Client: The target is a phosphoesterase from the FCB group, possibly one domain of a longer protein, and the binder is an 84-residue minibinder.

Target sequence: MRIAVLSDTHIPTRLGAIPGRVYEVCAECDLILHAGDVVELEVLHDLERFAPLKAVSGNMDPCDITERYPESLELTIEGFRICMTHGSGPGFGLRERLLRRFQPRNPDIIIYGHSHEFNNDLKDGVLRLNPGAVSSSKGKRSMALLTLEEGSEPKVEKITF

Starting binder, the first reference: MEEYRDGRIIVKDVRKGNRLKVMIFAEDEDGETYLLALFRARVKTDEQEKEVFDAVVEYAKKYLSYSEEELARIARGPFFEDLV

Backbone model:
């Protein structure tokens, strides 16, 4: 199962439109996961035309988004337990706070955003994935392609654009 | 994935089984691409895929006369979607 993972799109406040590379990647995927800070709800509707979408709300999201999308969610995909949230507070220590927060849920994967920094590490058997920010400057924008198959390790590809 | 390019206009497709997505992008002077249109179709053969792709390429030629500013306005608005 191929999953497009993105975050921090910030349309229109930081970026005028979703870069075409995002749509190209989403077209190849079976699912889209958005870890929050969308700002304009229509972005989620546009992405959803490419594949089924799940999203969480972030700290910059207005009420039309926070009324429709939860602060966090849990999914099971190909036998992997996934927890997703945007994140909050300082970037320093964010991964450790999220690990402690979600450990009672026994996740295999924690997906988050907020810091705008791509991360793909394994801690205490948990994959901690931040896809980076779509809203960064050209050449520093990123998203992740997550490939899940039962019985295999998760595969993460960073896509920079 | 098939790709066609003429000037700033790029057409690409993605096929998964019998489902085809064909996308029209505009490229700006900095090499950034933006979605102008999405076409979705069901196809059973490579020949049918080529027929749809070529039809979308012909449709995309209308954008060759657009200025960069006109293309940017389209990219910031709702993109055109047609189910074939």
């Amino acid at each position: 199962m191929r999953i497009a993972v993105l975050s921090d799109t910030h349309i229109p406040t930081r970026l005028g439109a979703i870069p075409g590379r995002v749509y190209e990647v989403c077209a190849e995927c079976d699912l889209i996961l958005h870890a929050g800070d969308v700002v304009e709800l229509e972005v989620l509707h546009d992405l959803e035309r490419f594949a089924p979408l799940k999203a969480v709300s972030g700290n910059m999201d207005p009420c039309d988004i926070t009324e429709r999308y939860p602060e966090s969610l849990e999914l099971t995909i190909e036998g992997f337990r996934i927890c997703m949230t945007h994140g909050s507070g300082p970037g320093f220590g964010l991964r450790e706070r999220l690990l402690r927060r979600f450990q009672p849920r026994n996740p295999d994967i924690i997906i988050y955003g907020h810091s705008h920094e791509f991360n793909n590490d394994l801690k205490d058997g948990v994959l901690r994935l931040n896809p980076g920010a779509v809203s960064s400057s050209k050449g520093k924008r990123s998203m992740a392609l997550l490939t899940l198959e039962e019985g295999s390790e998760p595969k993460v590809e960073k896509i920079t654009f | 994935m098939e790709e066609y390019r003429d000037g700033r206009i790029i057409v690409k497709d993605v096929r998964k089984g019998n489902r085809l997505k064909v996308m029209i992008f505009a490229e700006d002077e900095d090499g950034e691409t933006y979605l102008l249109a999405l076409f979705r179709a069901r196809v059973k053969t490579d020949e049918q895929e080529k027929e749809v792709f070529d039809a979308v390429v012909e449709y995309a030629k209308k954008y060759l006369s657009y200025s960069e500013e006109e293309l940017a306005r389209i990219a910031r608005g709702p993109f055109f979607e047609d189910l074939v």

Every structure and outcome discussed here is computed, and none comes from an assay. The first candidate is K21V/F25Q. Both residues sit on the binder's strand 3, where K21 packs on the target's A27 and F50, and F25 on its G20 and E24. Is the change harmful or helpful?

Consultant: Harmful, apparently, with a large predicted loss, so the reference stays. V21 still packs on A27 and F50, while Q25 trades its packing for a hydrogen bond to E24. A likely reason is that a polar side chain fills this spot less well than an aromatic ring, though the two changes can't be separated.

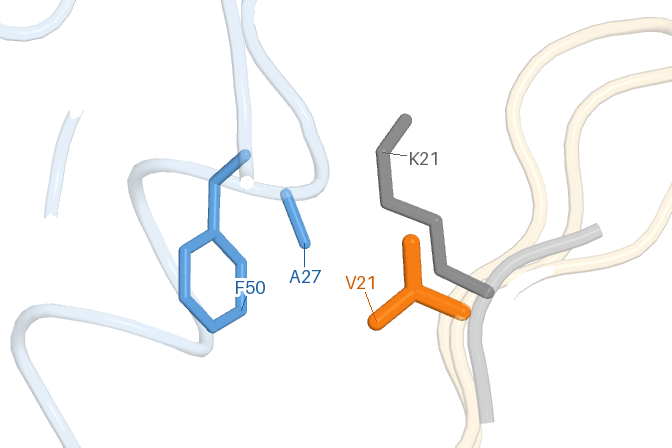
K21V, old side chain in gray and new in orange, with target residues A27 and F50 in blue. Dashes in these pictures mark polar contacts in a single prediction; the description keeps to bonds found in a majority of the models.

Client: Next, L35I/R76L. L35, on strand 4, packs on the target's Y23 and F50. R76, on helix 2, only grazes G16 and A17. Is this likely to hurt the interaction with the target?

Consultant: No, the predicted interaction stays about the same, and the reference is kept. I35 packs on the same two residues, and L76 now packs properly on G16 and A17. Leucine and isoleucine are alike in size and greasiness, which probably explains the easy swap at 35. The added contact at 76 brings no visible gain.

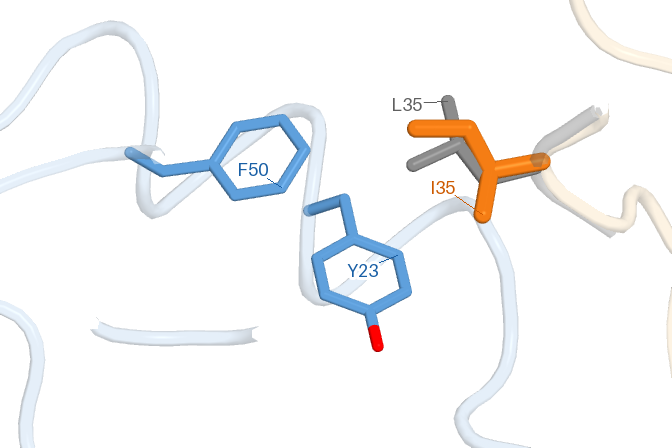
L35I beside target residues Y23 and F50.

Client: What about F25S/E32Q? F25 packs on the target's G20 and E24, and E32, on strand 4, forms salt bridges with its K138 and R141. Does this reduce how well the binder holds onto the target?

Consultant: Yes, the predicted hold is much reduced, and the reference stands. S25 reaches nothing steadily, and Q32 only brushes P19, K138, R141 and F161. Serine is too small to replace the ring, and glutamine has no charge to offer two basic residues. Either loss could matter, and the pair doesn't say which matters more.

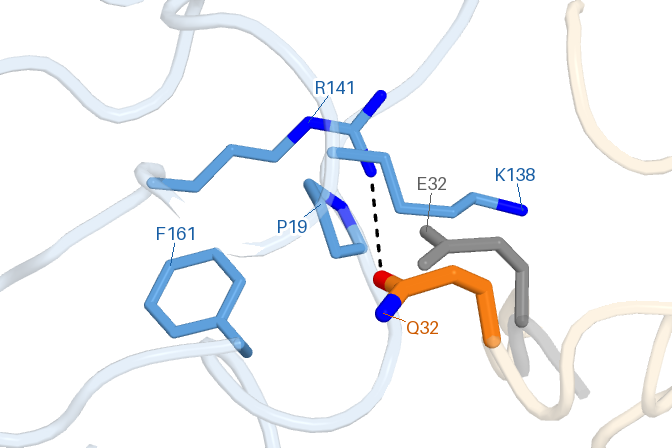
E32Q beside target residues P19, K138, R141 and F161.

Client: Would ordering K21N/M23F give me a better binder than I have now? K21 packs on A27 and F50 of the target, and its strand 3 neighbor M23 on E24, A27 and F50.

Consultant: No, a worse binder is predicted, so the reference remains. N21 keeps both contacts, and F23 keeps all three of its own and adds Y23. Elsewhere, the side chain of K16 loses its hydrogen bond to the backbone of E28, and L35 no longer packs on F50. The bulkier ring at 23 may crowd L35, but that is only a guess.

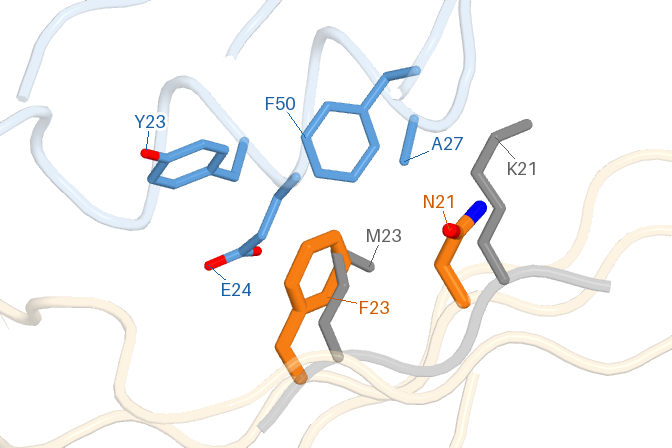
M23F and K21N beside target residues Y23, E24, A27 and F50.

Client: Does K21E/Y34F tend to improve or spoil binding? K21 packs on the target's A27 and F50, and Y34, on strand 4, packs on its A17.

Consultant: It tends to spoil it, by a wide predicted margin, and the reference is unchanged. E21 touches A27, R49 and F50 only lightly, and F34 has just faint contact with I18 and G20. The binder's K16 also loses its salt bridge with D30. Reversing the charge at 21 is a plausible cause, but Y34F came with it.

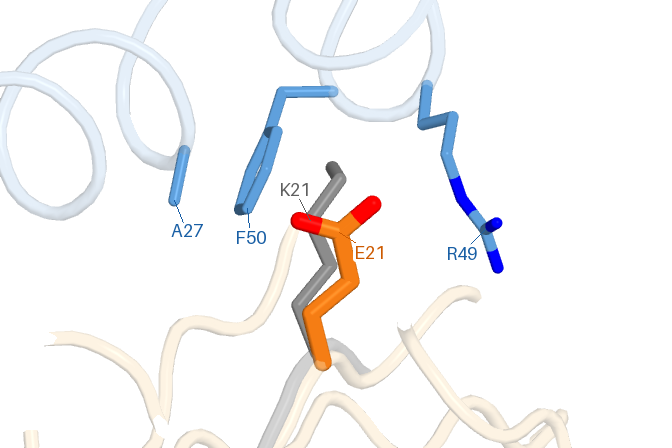
K21E beside target residues A27, R49 and F50.

Client: Now K21F/M23F, which puts two aromatic rings on strand 3. K21 packs on the target's A27 and F50, and M23 on its E24, A27 and F50. Harmful or helpful?

Consultant: Harmful, apparently; the prediction is plainly worse and the reference holds. F21 keeps its contacts, and F23 keeps its own and gains Y23. As with K21N/M23F, K16 loses its bond to the backbone of E28 and L35 its packing on F50. The direct contacts look sound, so they don't explain the loss.

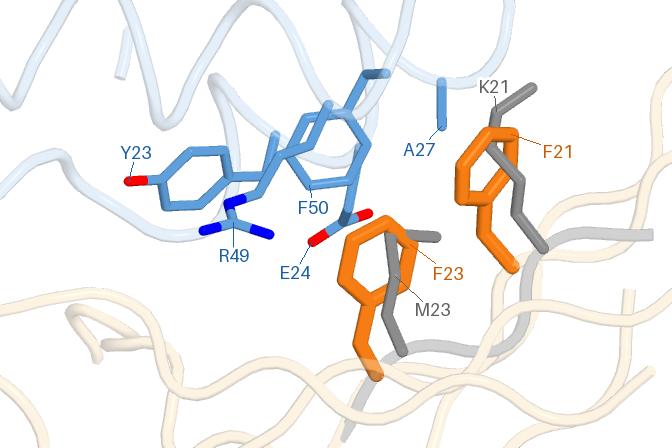
M23F and K21F beside target residues Y23, E24, A27, R49 and F50.

Client: K16R/E32W is next. K16, on strand 2, uses its side chain to bond to the backbone of the target's E28 and forms a salt bridge with D30. E32 pairs with K138 and R141. Is this likely to hurt the interaction?

Consultant: No, the interaction is predicted to stay about the same, and the reference is retained. R16 keeps both of K16's bonds and also packs on E28, though it lies near the target's R2, which has the same charge. W32 swaps the salt bridges for packing on K138, G139 and F161. Gains and losses may roughly cancel.

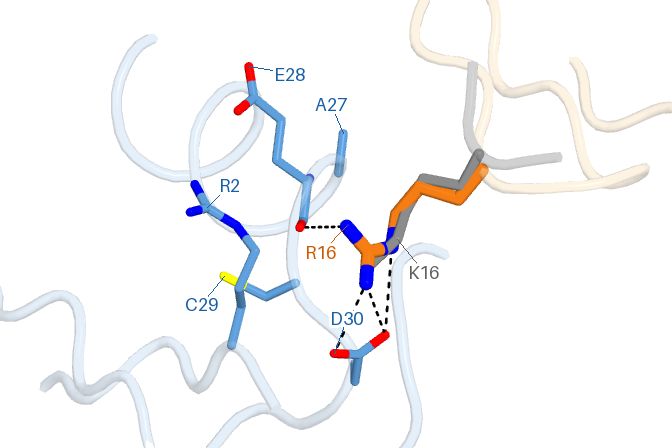
K16R beside target residues R2, A27, E28, C29 and D30.

Client: Does E32W/F79I reduce how well the binder holds on? E32 has those salt bridges to K138 and R141, and F79, on strand 5, packs on the target's D46, R49 and F50.

Consultant: Yes, the hold is predicted to be reduced, so the reference stays. W32 packs on K138 alone, and I79 touches Y23, D46 and R49 but no longer F50. R40 also loses its side-chain bond to the backbone of R49. Isoleucine lacks the flat ring that could lie against F50, a possible reason, though E32W may contribute.

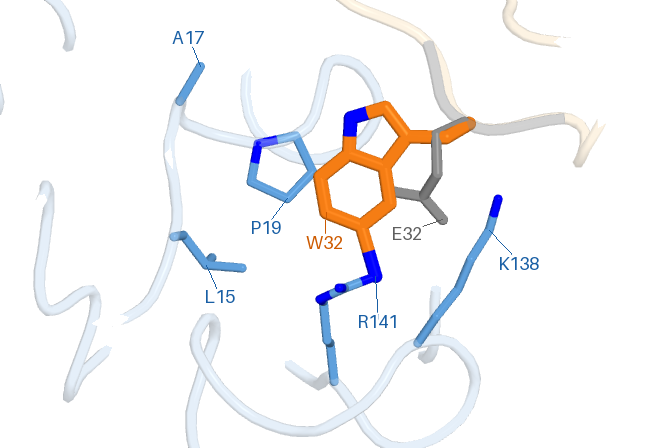
E32W beside target residues L15, A17, P19, K138 and R141.

Client: Would ordering D30W/L35Q give me a better binder? The binder's D30, in a loop, bonds through its backbone to the target's K138. L35 packs on Y23 and F50.

Consultant: No, a much worse binder is predicted, and the reference is kept. W30 retains the backbone bond, and Q35 still touches Y23 and F50, while R40 loses its bond to the backbone of R49. Burying a polar glutamine between two aromatic residues is probably costly, but the tryptophan could share the blame.

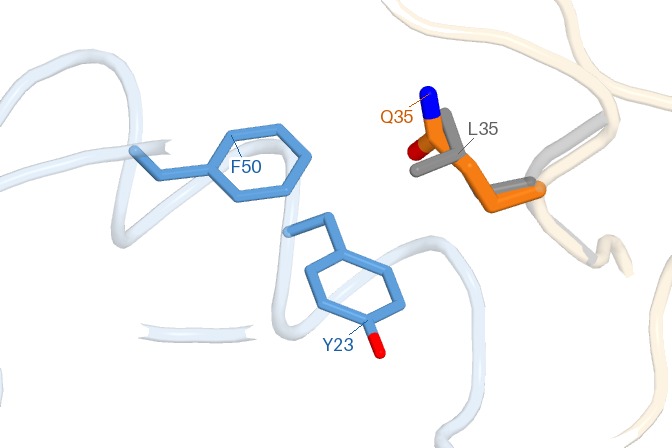
L35Q beside target residues Y23 and F50.

Client: Does L35I/A75L tend to improve or spoil binding? L35 packs on the target's Y23 and F50, and A75, on helix 2, barely reaches its A17.

Consultant: It tends to spoil it, according to the prediction, and the reference stands. I35 again keeps both contacts, and L75 reaches A17 no better than alanine did. D82 gains a salt bridge with R49, while M23 stops packing on E24. Since L35I was neutral alongside R76L, the larger side chain at 75 is a suspect, not a proven cause.

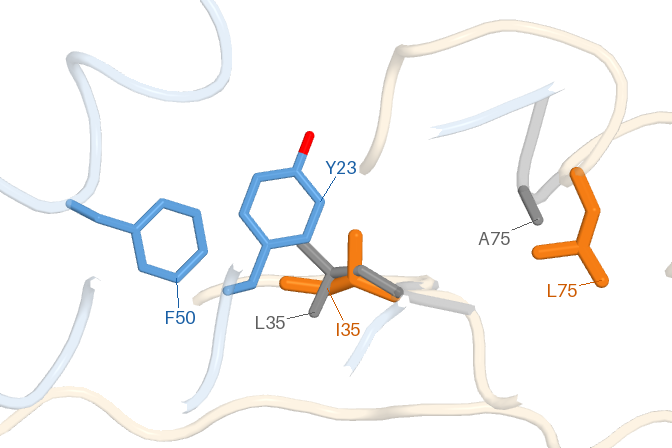
L35I and A75L beside target residues Y23 and F50.

Client: Is E32D/L38M harmful or helpful? E32 forms salt bridges with K138 and R141 of the target, and L38, also on strand 4, packs on its R49 and F50.

Consultant: Helpful, apparently: the prediction is better, and this candidate becomes the new reference. D32 keeps both salt bridges and also packs on K138, M38 holds L38's contacts, and Y34 now packs on P19. The shorter acid may sit closer to K138, but the gain belongs to the pair. In this model F80, not F79, packs on D46, R49 and F50.

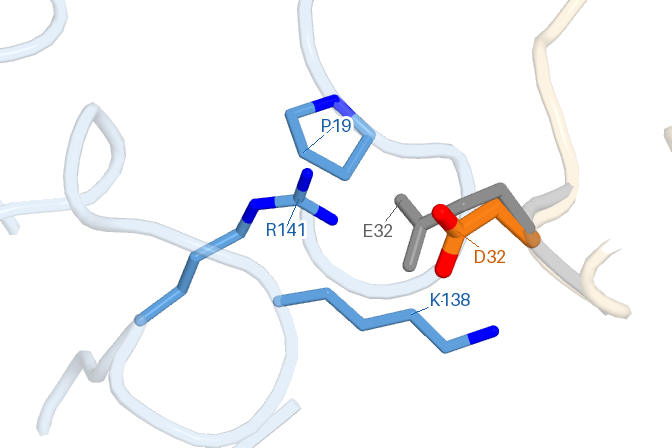
E32D beside target residues P19, K138 and R141.

Client: Starting from that new reference, is D30E/E81Q likely to hurt the interaction? D30 bonds through its backbone to K138, and E81, on strand 5, has only slight contact with R49.

Consultant: Yes, it likely hurts it, by a plain predicted margin, so the reference with D32 and M38 stays. E30 keeps the backbone bond, and Q81 has no steady contact. Glutamine gives up a negative charge near the basic R49, which may weaken a mild attraction. The contacts at 30 reveal nothing wrong.

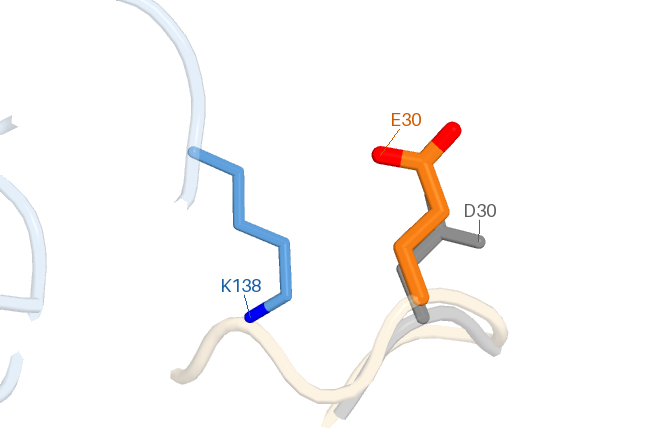
D30E beside target residue K138.

Client: Does F25Y/D30N reduce how well the binder holds onto the target? F25 packs on G20 and E24, and D30 makes its backbone bond to K138.

Consultant: Yes, the predicted hold is greatly reduced, and the reference is unchanged. Y25 packs on the same two residues, but N30 only skims K138, and Y34 no longer packs on P19. E81 gains a salt bridge with R49, which doesn't make up for it. The lost bond at 30 is one likely factor; tyrosine's added hydroxyl may be another.

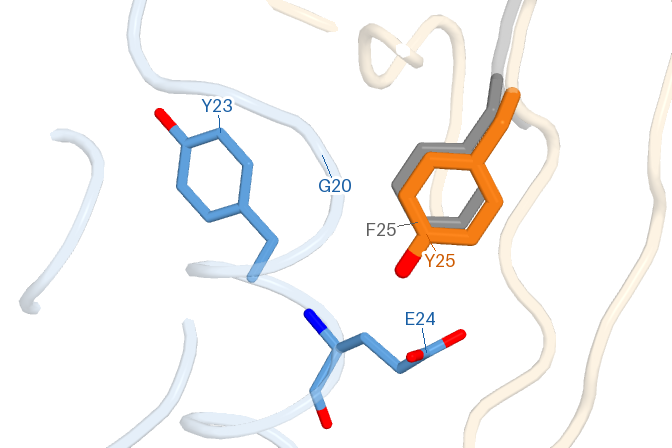
F25Y beside target residues G20, Y23 and E24.

Client: Would ordering K16I/R40H give me a better binder? In the current reference the side chain of K16 bonds to the backbone of the target's C29 and pairs with D30. That of R40, on strand 4, bonds to the backbone of R49, despite the like charge nearby.

Consultant: No, a worse binder is predicted, and the reference remains. I16 packs on E28 but loses both of lysine's bonds, and H40 only grazes R49. Isoleucine can't pair with an acid, so the lost charge at 16 probably counts, with R40H perhaps adding to it.

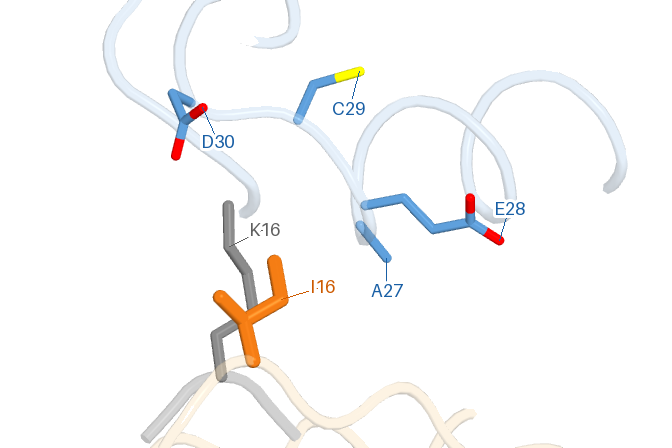
K16I beside target residues A27, E28, C29 and D30.

Client: Does F25Y/F80M tend to improve or spoil binding? F25 packs on G20 and E24, and F80, on strand 5, on D46, R49 and F50.

Consultant: It tends to spoil it, with a large predicted drop, and the reference is kept. Y25 holds its contacts, but M80 has none that last, though E81 gains a salt bridge with R49. Losing the ring at 80 empties a three-residue contact, a reasonable explanation, though F25Y may also cost something.

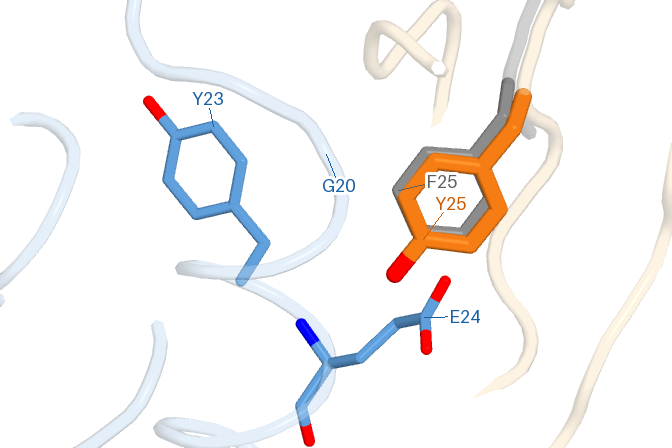
F25Y beside target residues G20, Y23 and E24.

Client: And K21P/F80Y, harmful or helpful? K21 packs on A27 and F50 and bonds through its side chain to the backbone of F50. F80 packs on D46, R49 and F50.

Consultant: Harmful, apparently, and by a large predicted margin, so the reference stands. P21 barely meets A27, and Y80 finds no steady partner. Proline is a poor fit within a strand and has no charged, bonding side chain, so it is a likely culprit, but the loss at 80 is just as visible.

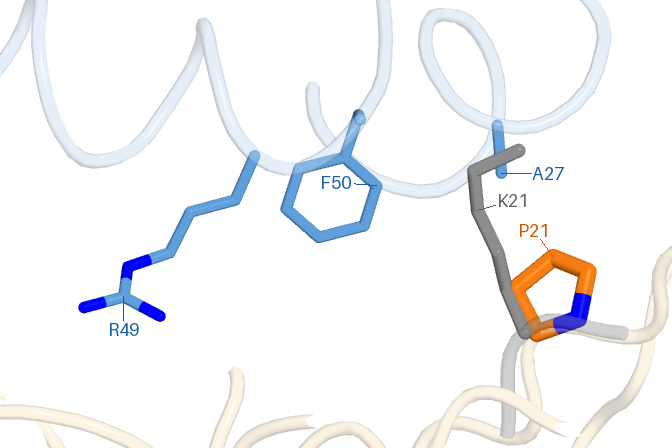
K21P beside target residues A27, R49 and F50.

Client: Is F25I/L35V likely to hurt the interaction? F25 packs on G20 and E24, and L35 on Y23 and F50.

Consultant: Yes, it likely hurts it, and badly by the prediction; the reference stays. I25 keeps E24 but loses G20, while V35 keeps both contacts. Around them, K12 stops packing on E24, K21 on F50, and D32 loses its salt bridge with R141. Both new side chains are smaller, which may leave the interface less well filled.

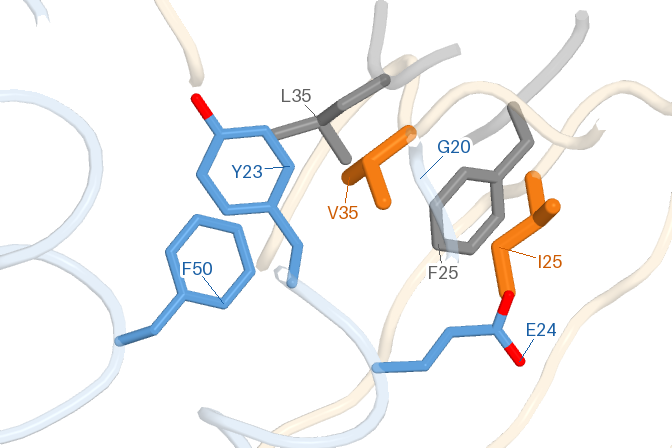
L35V and F25I beside target residues G20, Y23, E24 and F50.

Client: Does Y4W/K16R reduce how well the binder holds on? Y4, on strand 1, has no steady contact with the target. K16 bonds to the backbone of C29 and pairs with D30.

Consultant: No, the predicted hold becomes firmer, and this candidate replaces the reference. W4 still touches nothing steadily. R16 keeps the salt bridge with D30, bonds to the backbone of E28 instead of C29 and packs on E28, despite lying near R2. Arginine's larger charged group may help here, but the contacts can't rule out a contribution from W4.

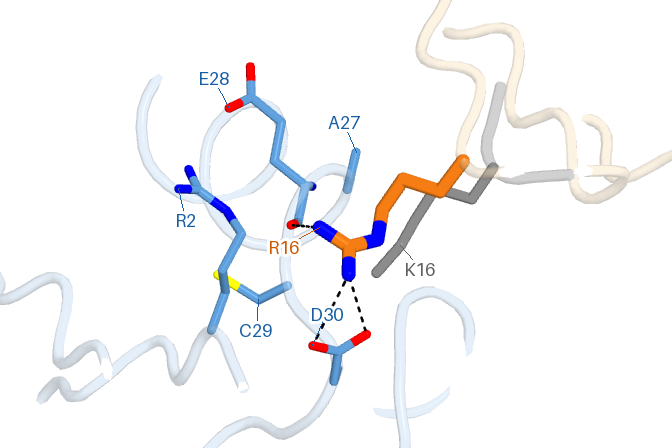
K16R beside target residues R2, A27, E28, C29 and D30.

Client: Which design is the best overall, and what does this target want from a binder?

Consultant: The last candidate is the best, and it is predicted to be far better than the starting design. It carries Y4W, K16R, E32D and L38M.

Final binder: MEEWRDGRIIVKDVRRGNRLKVMIFAEDEDGDTYLLAMFRARVKTDEQEKEVFDAVVEYAKKYLSYSEEELARIARGPFFEDLV

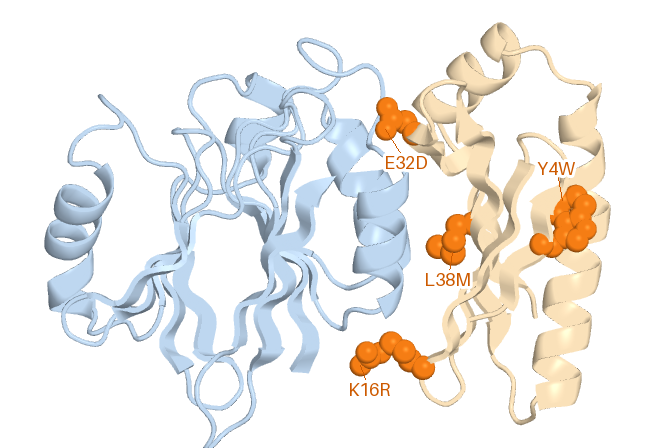
The whole final complex, target in pale blue and binder in pale orange, with the side chains that differ from the start as orange spheres.

The predictions favor a greasy center framed by charges. At 25, keep phenylalanine against G20 and E24: glutamine, serine, tyrosine and isoleucine all came with large losses, though always beside another change. At 35, leucine suits Y23 and F50. Isoleucine can pass, while glutamine and valine appeared only in much weaker pairs. Position 80 favors phenylalanine against D46, R49 and F50, and methionine at 38 is compatible with the best design.

Around that center, the charges should complement the target. Position 16 wants a positive side chain for D30 and the backbone near E28, with arginine at least as good as lysine in the pairs tried. Position 32 wants an acid for K138 and R141, and aspartate is in the best design. Tryptophan there ranged from neutral to worse. Keep D30 too, since none of its replacements came out ahead and asparagine lost the backbone bond to K138.

Keep K21 as well. Valine, asparagine, glutamate, phenylalanine and proline all belonged to weaker candidates, even when the packing survived, so contacts alone don't explain its value. Avoid phenylalanine at 23, which fared worse both times, each time alongside a change at 21. Most of these lessons come from paired changes, so single changes would be the cleanest way to test them.